The starting design is a 112-residue nanobody that finds no reliable placement on its target, a DUF493 domain-containing protein from Bacteroidota. All structures and binding effects described here are computed rather than measured.

Target sequence: MAPSKIPSSDNQEWWDDFKNLLEDQYDFPSLYLFKFIAPKEQMADLKEVFIGNDINVKASSKGKYQSVTSRILVDSSQEIIDIYQRAGSIEGVISL

Starting nanobody: EVQLVESGGGLVQAGGSLRLSCVASGIISDDDLLAWYRQPPGNERDWVATIIEDLTLYADSVKGRFTVSRDNAKNTLYLQMNSLEPEDTATYYCWDLGDDIWGQGTLVTVSS

The predicted pose of the binder on its target:
Amino acid sequence: MAPSKIPSSDNQEWWDDFKNLLEDQYDFPSLYLFKFIAPKEQMADLKEVFIGNDINVKASSKGKYQSVTSRILVDSSQEIIDIYQRAGSIEGVISL
Amino acid sequence: EVQLVESGGGLVQAGGSLRLSCVASGIISDDDLLAWYRQPPGNERDWVATIIEDLTLYADSVKGRFTVSRDNAKNTLYLQMNSLEPEDTATYYCWDLGDDIWGQGTLVTVSS
């Protein structure tokens, strides 16, 4: 996936293509690595996407930007998509 | 308008090292999110490494072997690649989030 901004949930063609890619690459259940960057002001919202899962947070020395990494055992491609769409609804979140 | 130019690619044997450079035509700063991506032959671009301020992040496949860095005075982003494997063969691109621009790429070929 070419990263940067997460496409709008309204972009059905893109999300359908992504779902097909995930189903081609993974046999579910599978471990999936999520990695995002956000401005620190958005980190509370981003961490809420991962409630119930372990996360690893790194911050720049000035603390302006932080990353969240979480390795999640997902049951389906749709679970991955739901997480990306929730993260993408947060202003300034970048997927890696 | 900012342009990015990658260089430093070439043919190297497995276990070898290369350092890639990405020179920006405009001024870069610590607030700019810069990244390296790679596109293996016949495949999509994969994320390799990201730097913003002093925060560095790496794909699992390169962690411990690759180091991203930048020199703002030279408007240059670097990727130091050590312990290269044939699976690292790809065209490497730098990317700037702010302008959403890519360089033209530099080819790295790792022979076994």

Numbering is sequential along each chain, not by an antibody scheme. Each variant is built on the incumbent, the best design so far, and compared with it.

Predicted consequence of T50P+L55P: weakened binding. Both mutations lie in CDR2, and with no dependable pose before or after, contacts cannot explain the loss. Proline restricts the backbone and removes an amide hydrogen, so either mutation might distort this region. The starting design remains the incumbent.

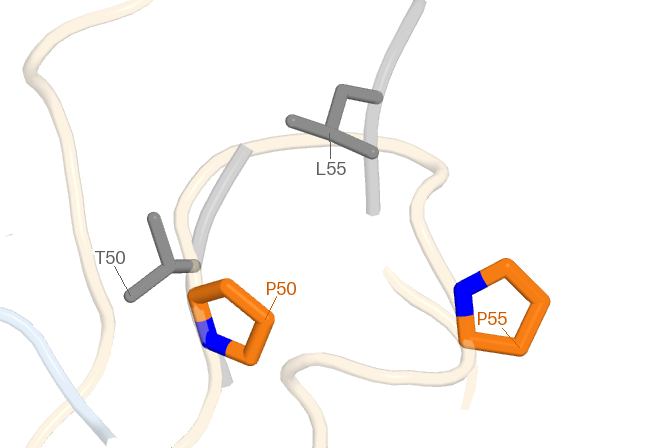
T50P+L55P, with the old binder laid onto the new pose and no target residue near enough to draw; close-ups show old side chains in gray, new ones in orange and target residues in blue. In every panel, a dashed line is a polar contact in that particular model; the description keeps to bonds found in a majority of the models.

Change: L57E. Expected effect on the binder's hold on the target: tighter. The nanobody now takes a well-defined position. Its Glu57, in CDR2, forms a salt bridge with target Lys35, hydrogen-bonds to target Ser67 and lies against target Lys58, Ser67 and Leu96. A carboxylate can pair with an amine and a hydroxyl as leucine cannot, which probably anchors the pose. This variant becomes the incumbent.

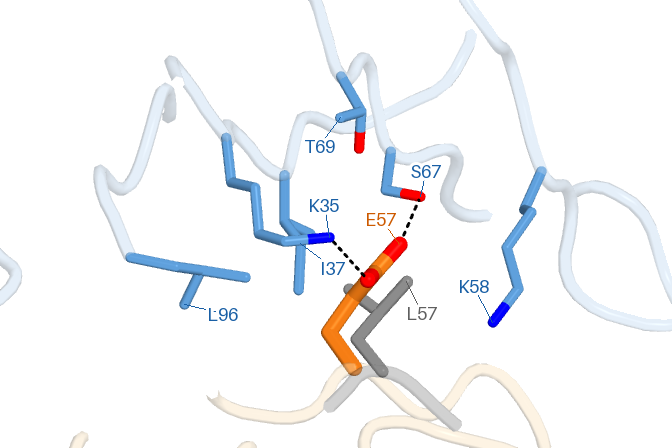
L57E, with target Lys35, Lys58, Ser67 and Leu96.

According to the structural model, L55N greatly decreases binding to the target. In the incumbent, Leu55 of CDR2 nestles among target Ile37, Lys58, Ser60, Tyr65 and Gln66. With asparagine, the nanobody loses its defined placement. The side chains are similar in size, so the likely problem is burying a polar amide against nonpolar groups. Leu55 stays.

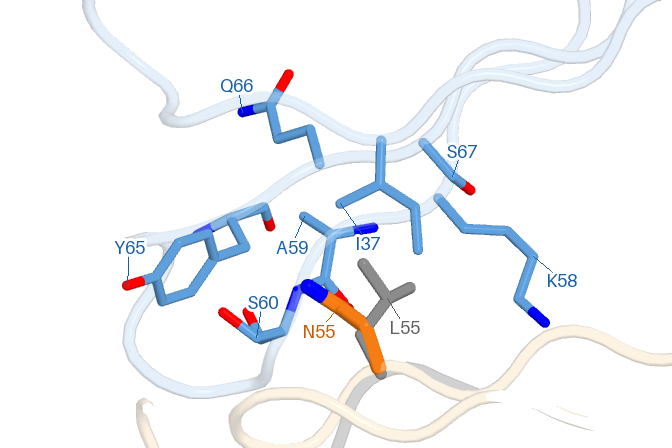
L55N laid onto the incumbent's pose, among target Ile37, Lys58, Ser60, Tyr65 and Gln66.

The computed outcome of E57D for engagement of the target is a loss. Binder Asp57 keeps the salt bridge with target Lys35 but gives up the hydrogen bond to target Ser67 and the packing that glutamate provides. New contacts with the target's N-terminus do not compensate. Aspartate has the same charge but is one methylene shorter, suggesting that reach matters here. Glu57 stays.

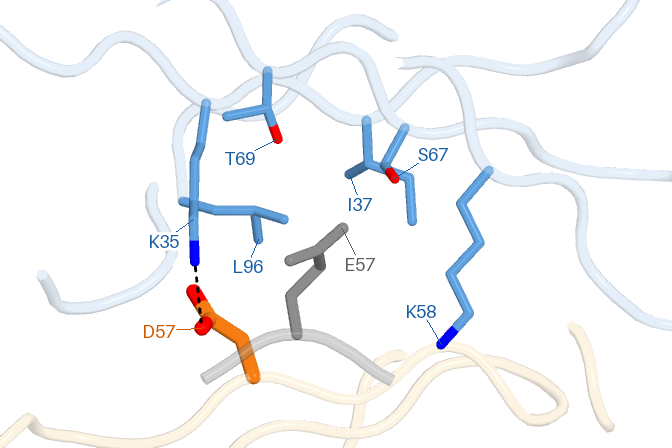
E57D, with target Lys35, Lys58, Ser67 and Leu96.

Predicted consequence of L97Y: strengthened binding. In CDR3, Tyr97 rests against target Lys5 and Ile94, as leucine does, and adds a backbone hydrogen bond to that lysine. Elsewhere, binder Asp60 gains a salt bridge with target Arg71, while contacts with target Ala2 and Pro3 disappear. Because the new hydrogen bond involves the backbone, the ring may help mainly by settling the loop into place. This variant is the new incumbent.

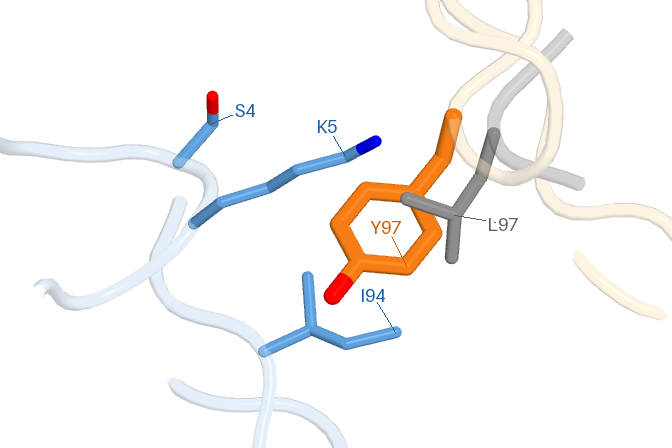
L97Y, with target Ser4, Lys5 and Ile94.

Change: E53Q+D99R. Modelled effect on the binder's hold: tighter. Gln53 in CDR2 keeps glutamate's hydrogen bond to target Ser60 and its packing against target Lys64 and Tyr65, though it no longer packs against the serine. Binder Asp31 gains contact with target Tyr65. Position 99 in CDR3 has no lasting contact as either aspartate or arginine. These small shifts do not clearly explain the gain, and neither mutation can be credited alone. Both are carried forward.

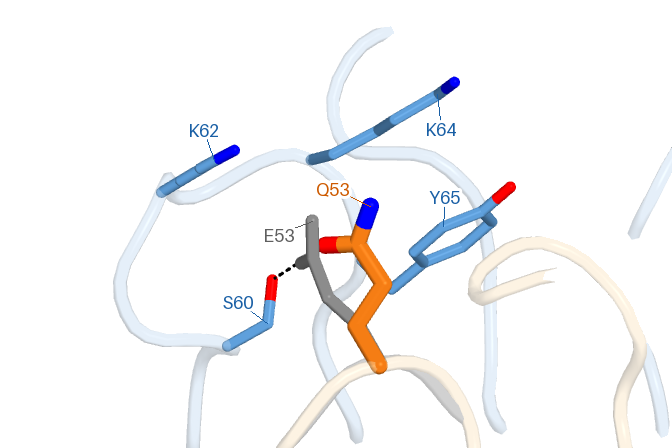
E53Q, with target Ser60, Lys62, Lys64 and Tyr65.

In the structural model, I52F sharply decreases binding. Ile52 of CDR2 sits against target Ile37 and Tyr65, whereas the phenylalanine variant has no trustworthy pose. Both side chains are hydrophobic, so the rigid ring is probably too bulky for this space. The incumbent keeps Ile52.

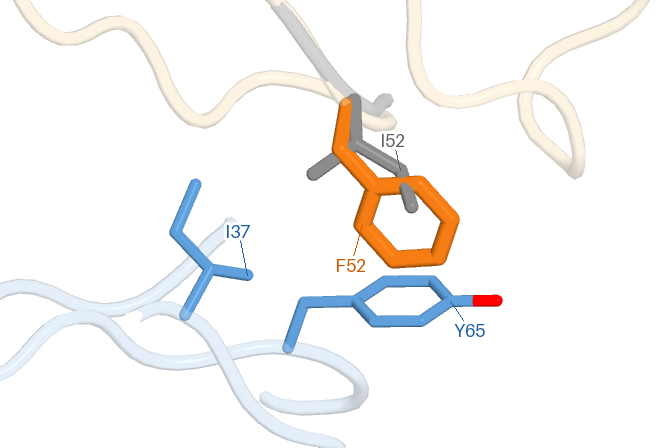
I52F laid onto the incumbent's pose, beside target Ile37 and Tyr65.

The predicted outcome of D54E+D100R for target engagement is a large loss. Glu54 in CDR2 retains aspartate's packing against target Ser60 and Ser61 and its hydrogen bonds to the latter. In CDR3, however, Asp100 lies against target Lys5, and arginine puts a positive charge beside that lysine. Binder Asp31 also loses its hydrogen bond and packing with target Tyr65. Charge repulsion is a plausible cause, although the mutations are not tested separately. Neither is kept.

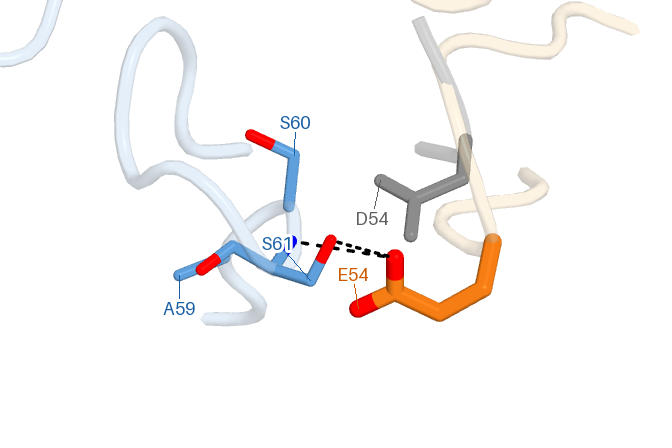
D54E, with target Ala59, Ser60 and Ser61.

Computed consequence of T56L: greatly weakened binding. This CDR2 position keeps its backbone hydrogen bond to target Lys58, but other contacts shift. Binder Leu55 leaves target Ala59 and binder Asp31 leaves target Tyr65, while binder Glu57 gains a salt bridge with target Lys58. Threonine's beta-branched side chain favors an extended backbone, so it may help hold its neighbors in register. Thr56 stays.

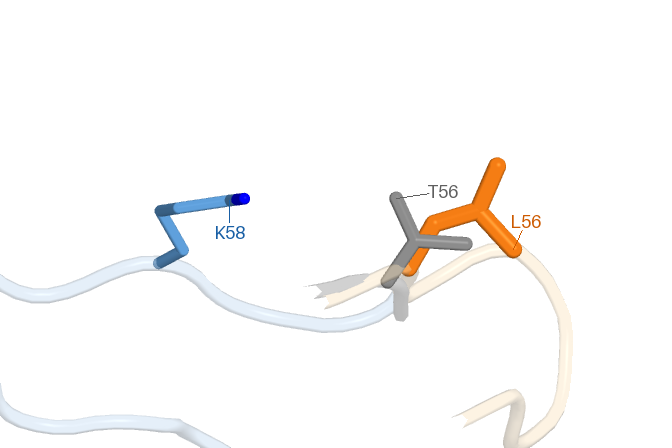
T56L, with target Lys58.

Change: L55F. Expected effect on the binder's hold: much looser. Binder Leu55 fits among target Ile37, Lys58, Ala59, Ser60, Tyr65 and Gln66, and with phenylalanine no convincing pose remains. Taken with L55N, this suggests a pocket that selects for shape as well as hydrophobicity. The incumbent is unchanged.

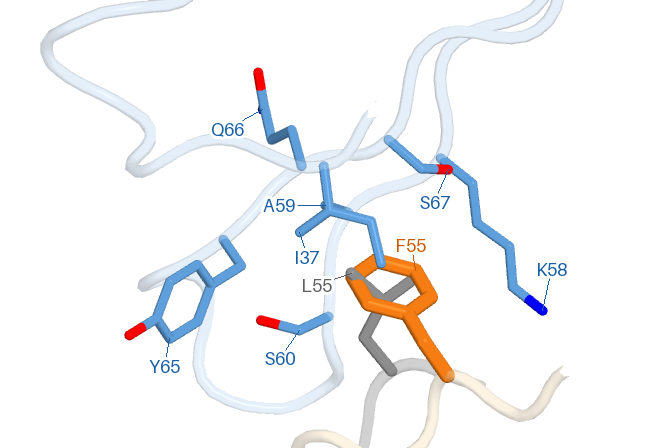
L55F, with target Ile37, Lys58, Ala59, Ser60, Tyr65 and Gln66.

According to the model, D32T leaves binding essentially unaffected. Neither aspartate nor threonine at this CDR1 position touches the target consistently, which is probably why removing the charge matters so little. The mutation is not carried forward.

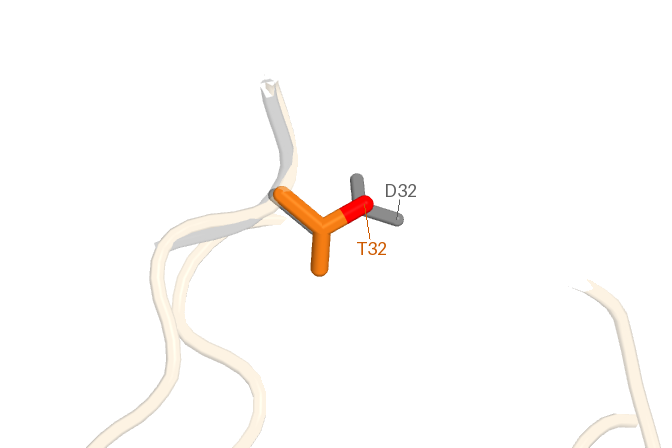
D32T, with no target residue near enough to draw.

The modelled outcome of I52T for engagement of the target is a large loss. Binder Thr52 still touches target Tyr65 but no longer reaches target Ile37. Binder Thr50 shifts from target Leu96 to Ile37, and binder Asp31 parts from target Tyr65. Threonine is branched like isoleucine but smaller and polar, so it likely covers this hydrophobic patch poorly. Ile52 stays.

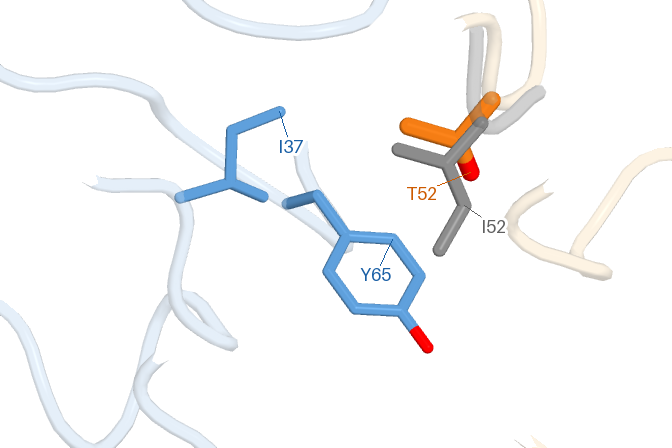
I52T, with target Ile37 and Tyr65.

Predicted consequence of I52L: weakened binding. Binder Leu52 also keeps contact with target Tyr65 and loses target Ile37, and binder Asp31 again leaves the tyrosine. The penalty is milder than with threonine or phenylalanine. Leucine matches isoleucine in size and is just as nonpolar, so the position of the branch appears to matter too. The incumbent stands.

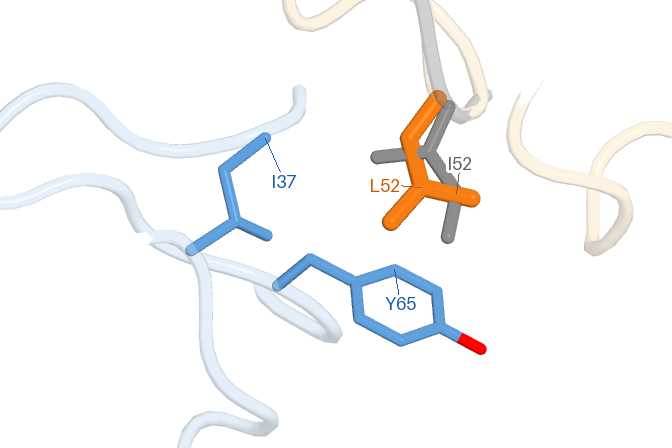
I52L, with target Ile37 and Tyr65.

Change: L33I+T56L. Computed effect on the binder's hold: much looser. Leu33 in CDR1 spans target Ile37 and Ile94, whereas isoleucine reaches only the latter. Binder Leu56 keeps the backbone hydrogen bond to target Lys58. Since T56L alone already causes a large loss, the cost of L33I cannot be judged. Neither mutation is kept.

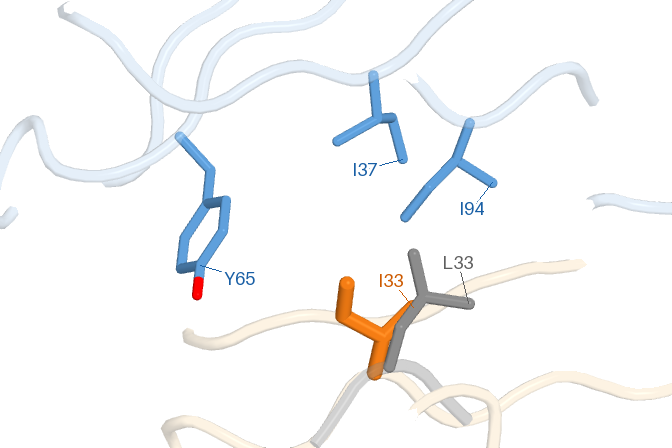
L33I, with target Ile37, Tyr65 and Ile94.

In the structural model, G98S leaves binding about the same. Gly98 in CDR3 only grazes target Lys5, and serine makes no persistent contact. The loop seems to tolerate a small side chain here without benefiting from it. The incumbent keeps glycine.

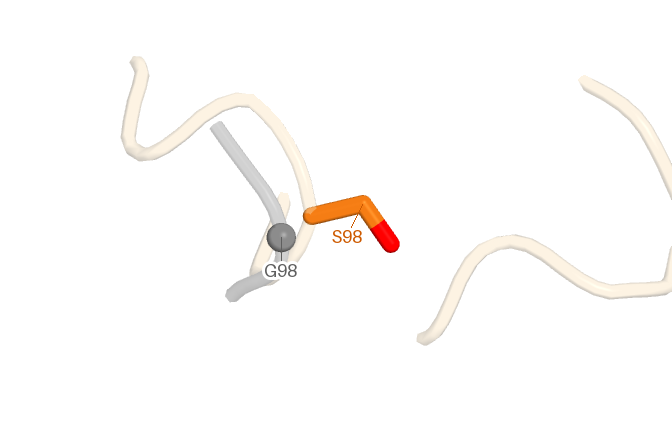
G98S, with no target residue near enough to draw.

The expected outcome of I52V+T56L for target engagement is a large loss. Like threonine and leucine, valine at binder position 52 touches target Tyr65 but misses target Ile37, and binder Thr50 moves over from target Leu96 to that isoleucine. Binder Leu56 retains its backbone hydrogen bond. The shorter valine may contribute, but T56L could account for the result by itself. Both are dropped.

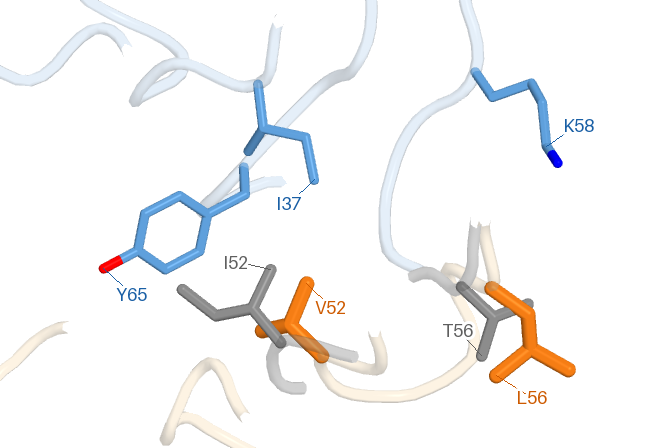
I52V+T56L, with target Ile37, Lys58 and Tyr65.

The best design overall is E53Q+L57E+L97Y+D99R. It has a well-defined modelled interface and is predicted to bind far better than the starting nanobody.

Final sequence: EVQLVESGGGLVQAGGSLRLSCVASGIISDDDLLAWYRQPPGNERDWVATIIQDLTEYADSVKGRFTVSRDNAKNTLYLQMNSLEPEDTATYYCWDYGRDIWGQGTLVTVSS

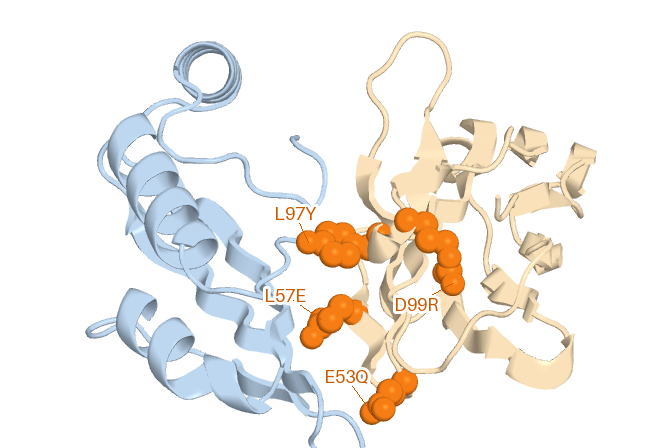
The whole final complex, with the target in pale blue, the binder in pale orange and the side chains of E53Q+L57E+L97Y+D99R as orange spheres.

Against this target, the predictions favor an interface centered on CDR2. Binder position 57 does best with glutamate, long enough to reach both target Lys35 and Ser67. The patch around target Ile37 and Tyr65 prefers closely fitted aliphatic side chains, namely binder Ile52 and Leu55, with Leu33 alongside. Threonine is favored over leucine at binder position 56, whose backbone bonds to target Lys58. Around this core, polar binder residues Asp31, Gln53 and Asp54 hydrogen-bond to target Tyr65, Ser60 and Ser61, respectively, though their individual worth is untested. In the framework, Trp47 covers target Lys35 and Leu96, and Asp60 pairs with target Arg71. In CDR3, tyrosine is favored at position 97, against target Lys5 and Ile94.

The predictions argue against polar or aromatic replacements at binder positions 52 and 55, altered branching at 52 and a shorter acid at 57. On evidence from paired mutations only, they also disfavor prolines in CDR2 and a positive charge beside target Lys5. Binder positions 32 and 98 tolerate the small polar replacements tried but gain nothing from them.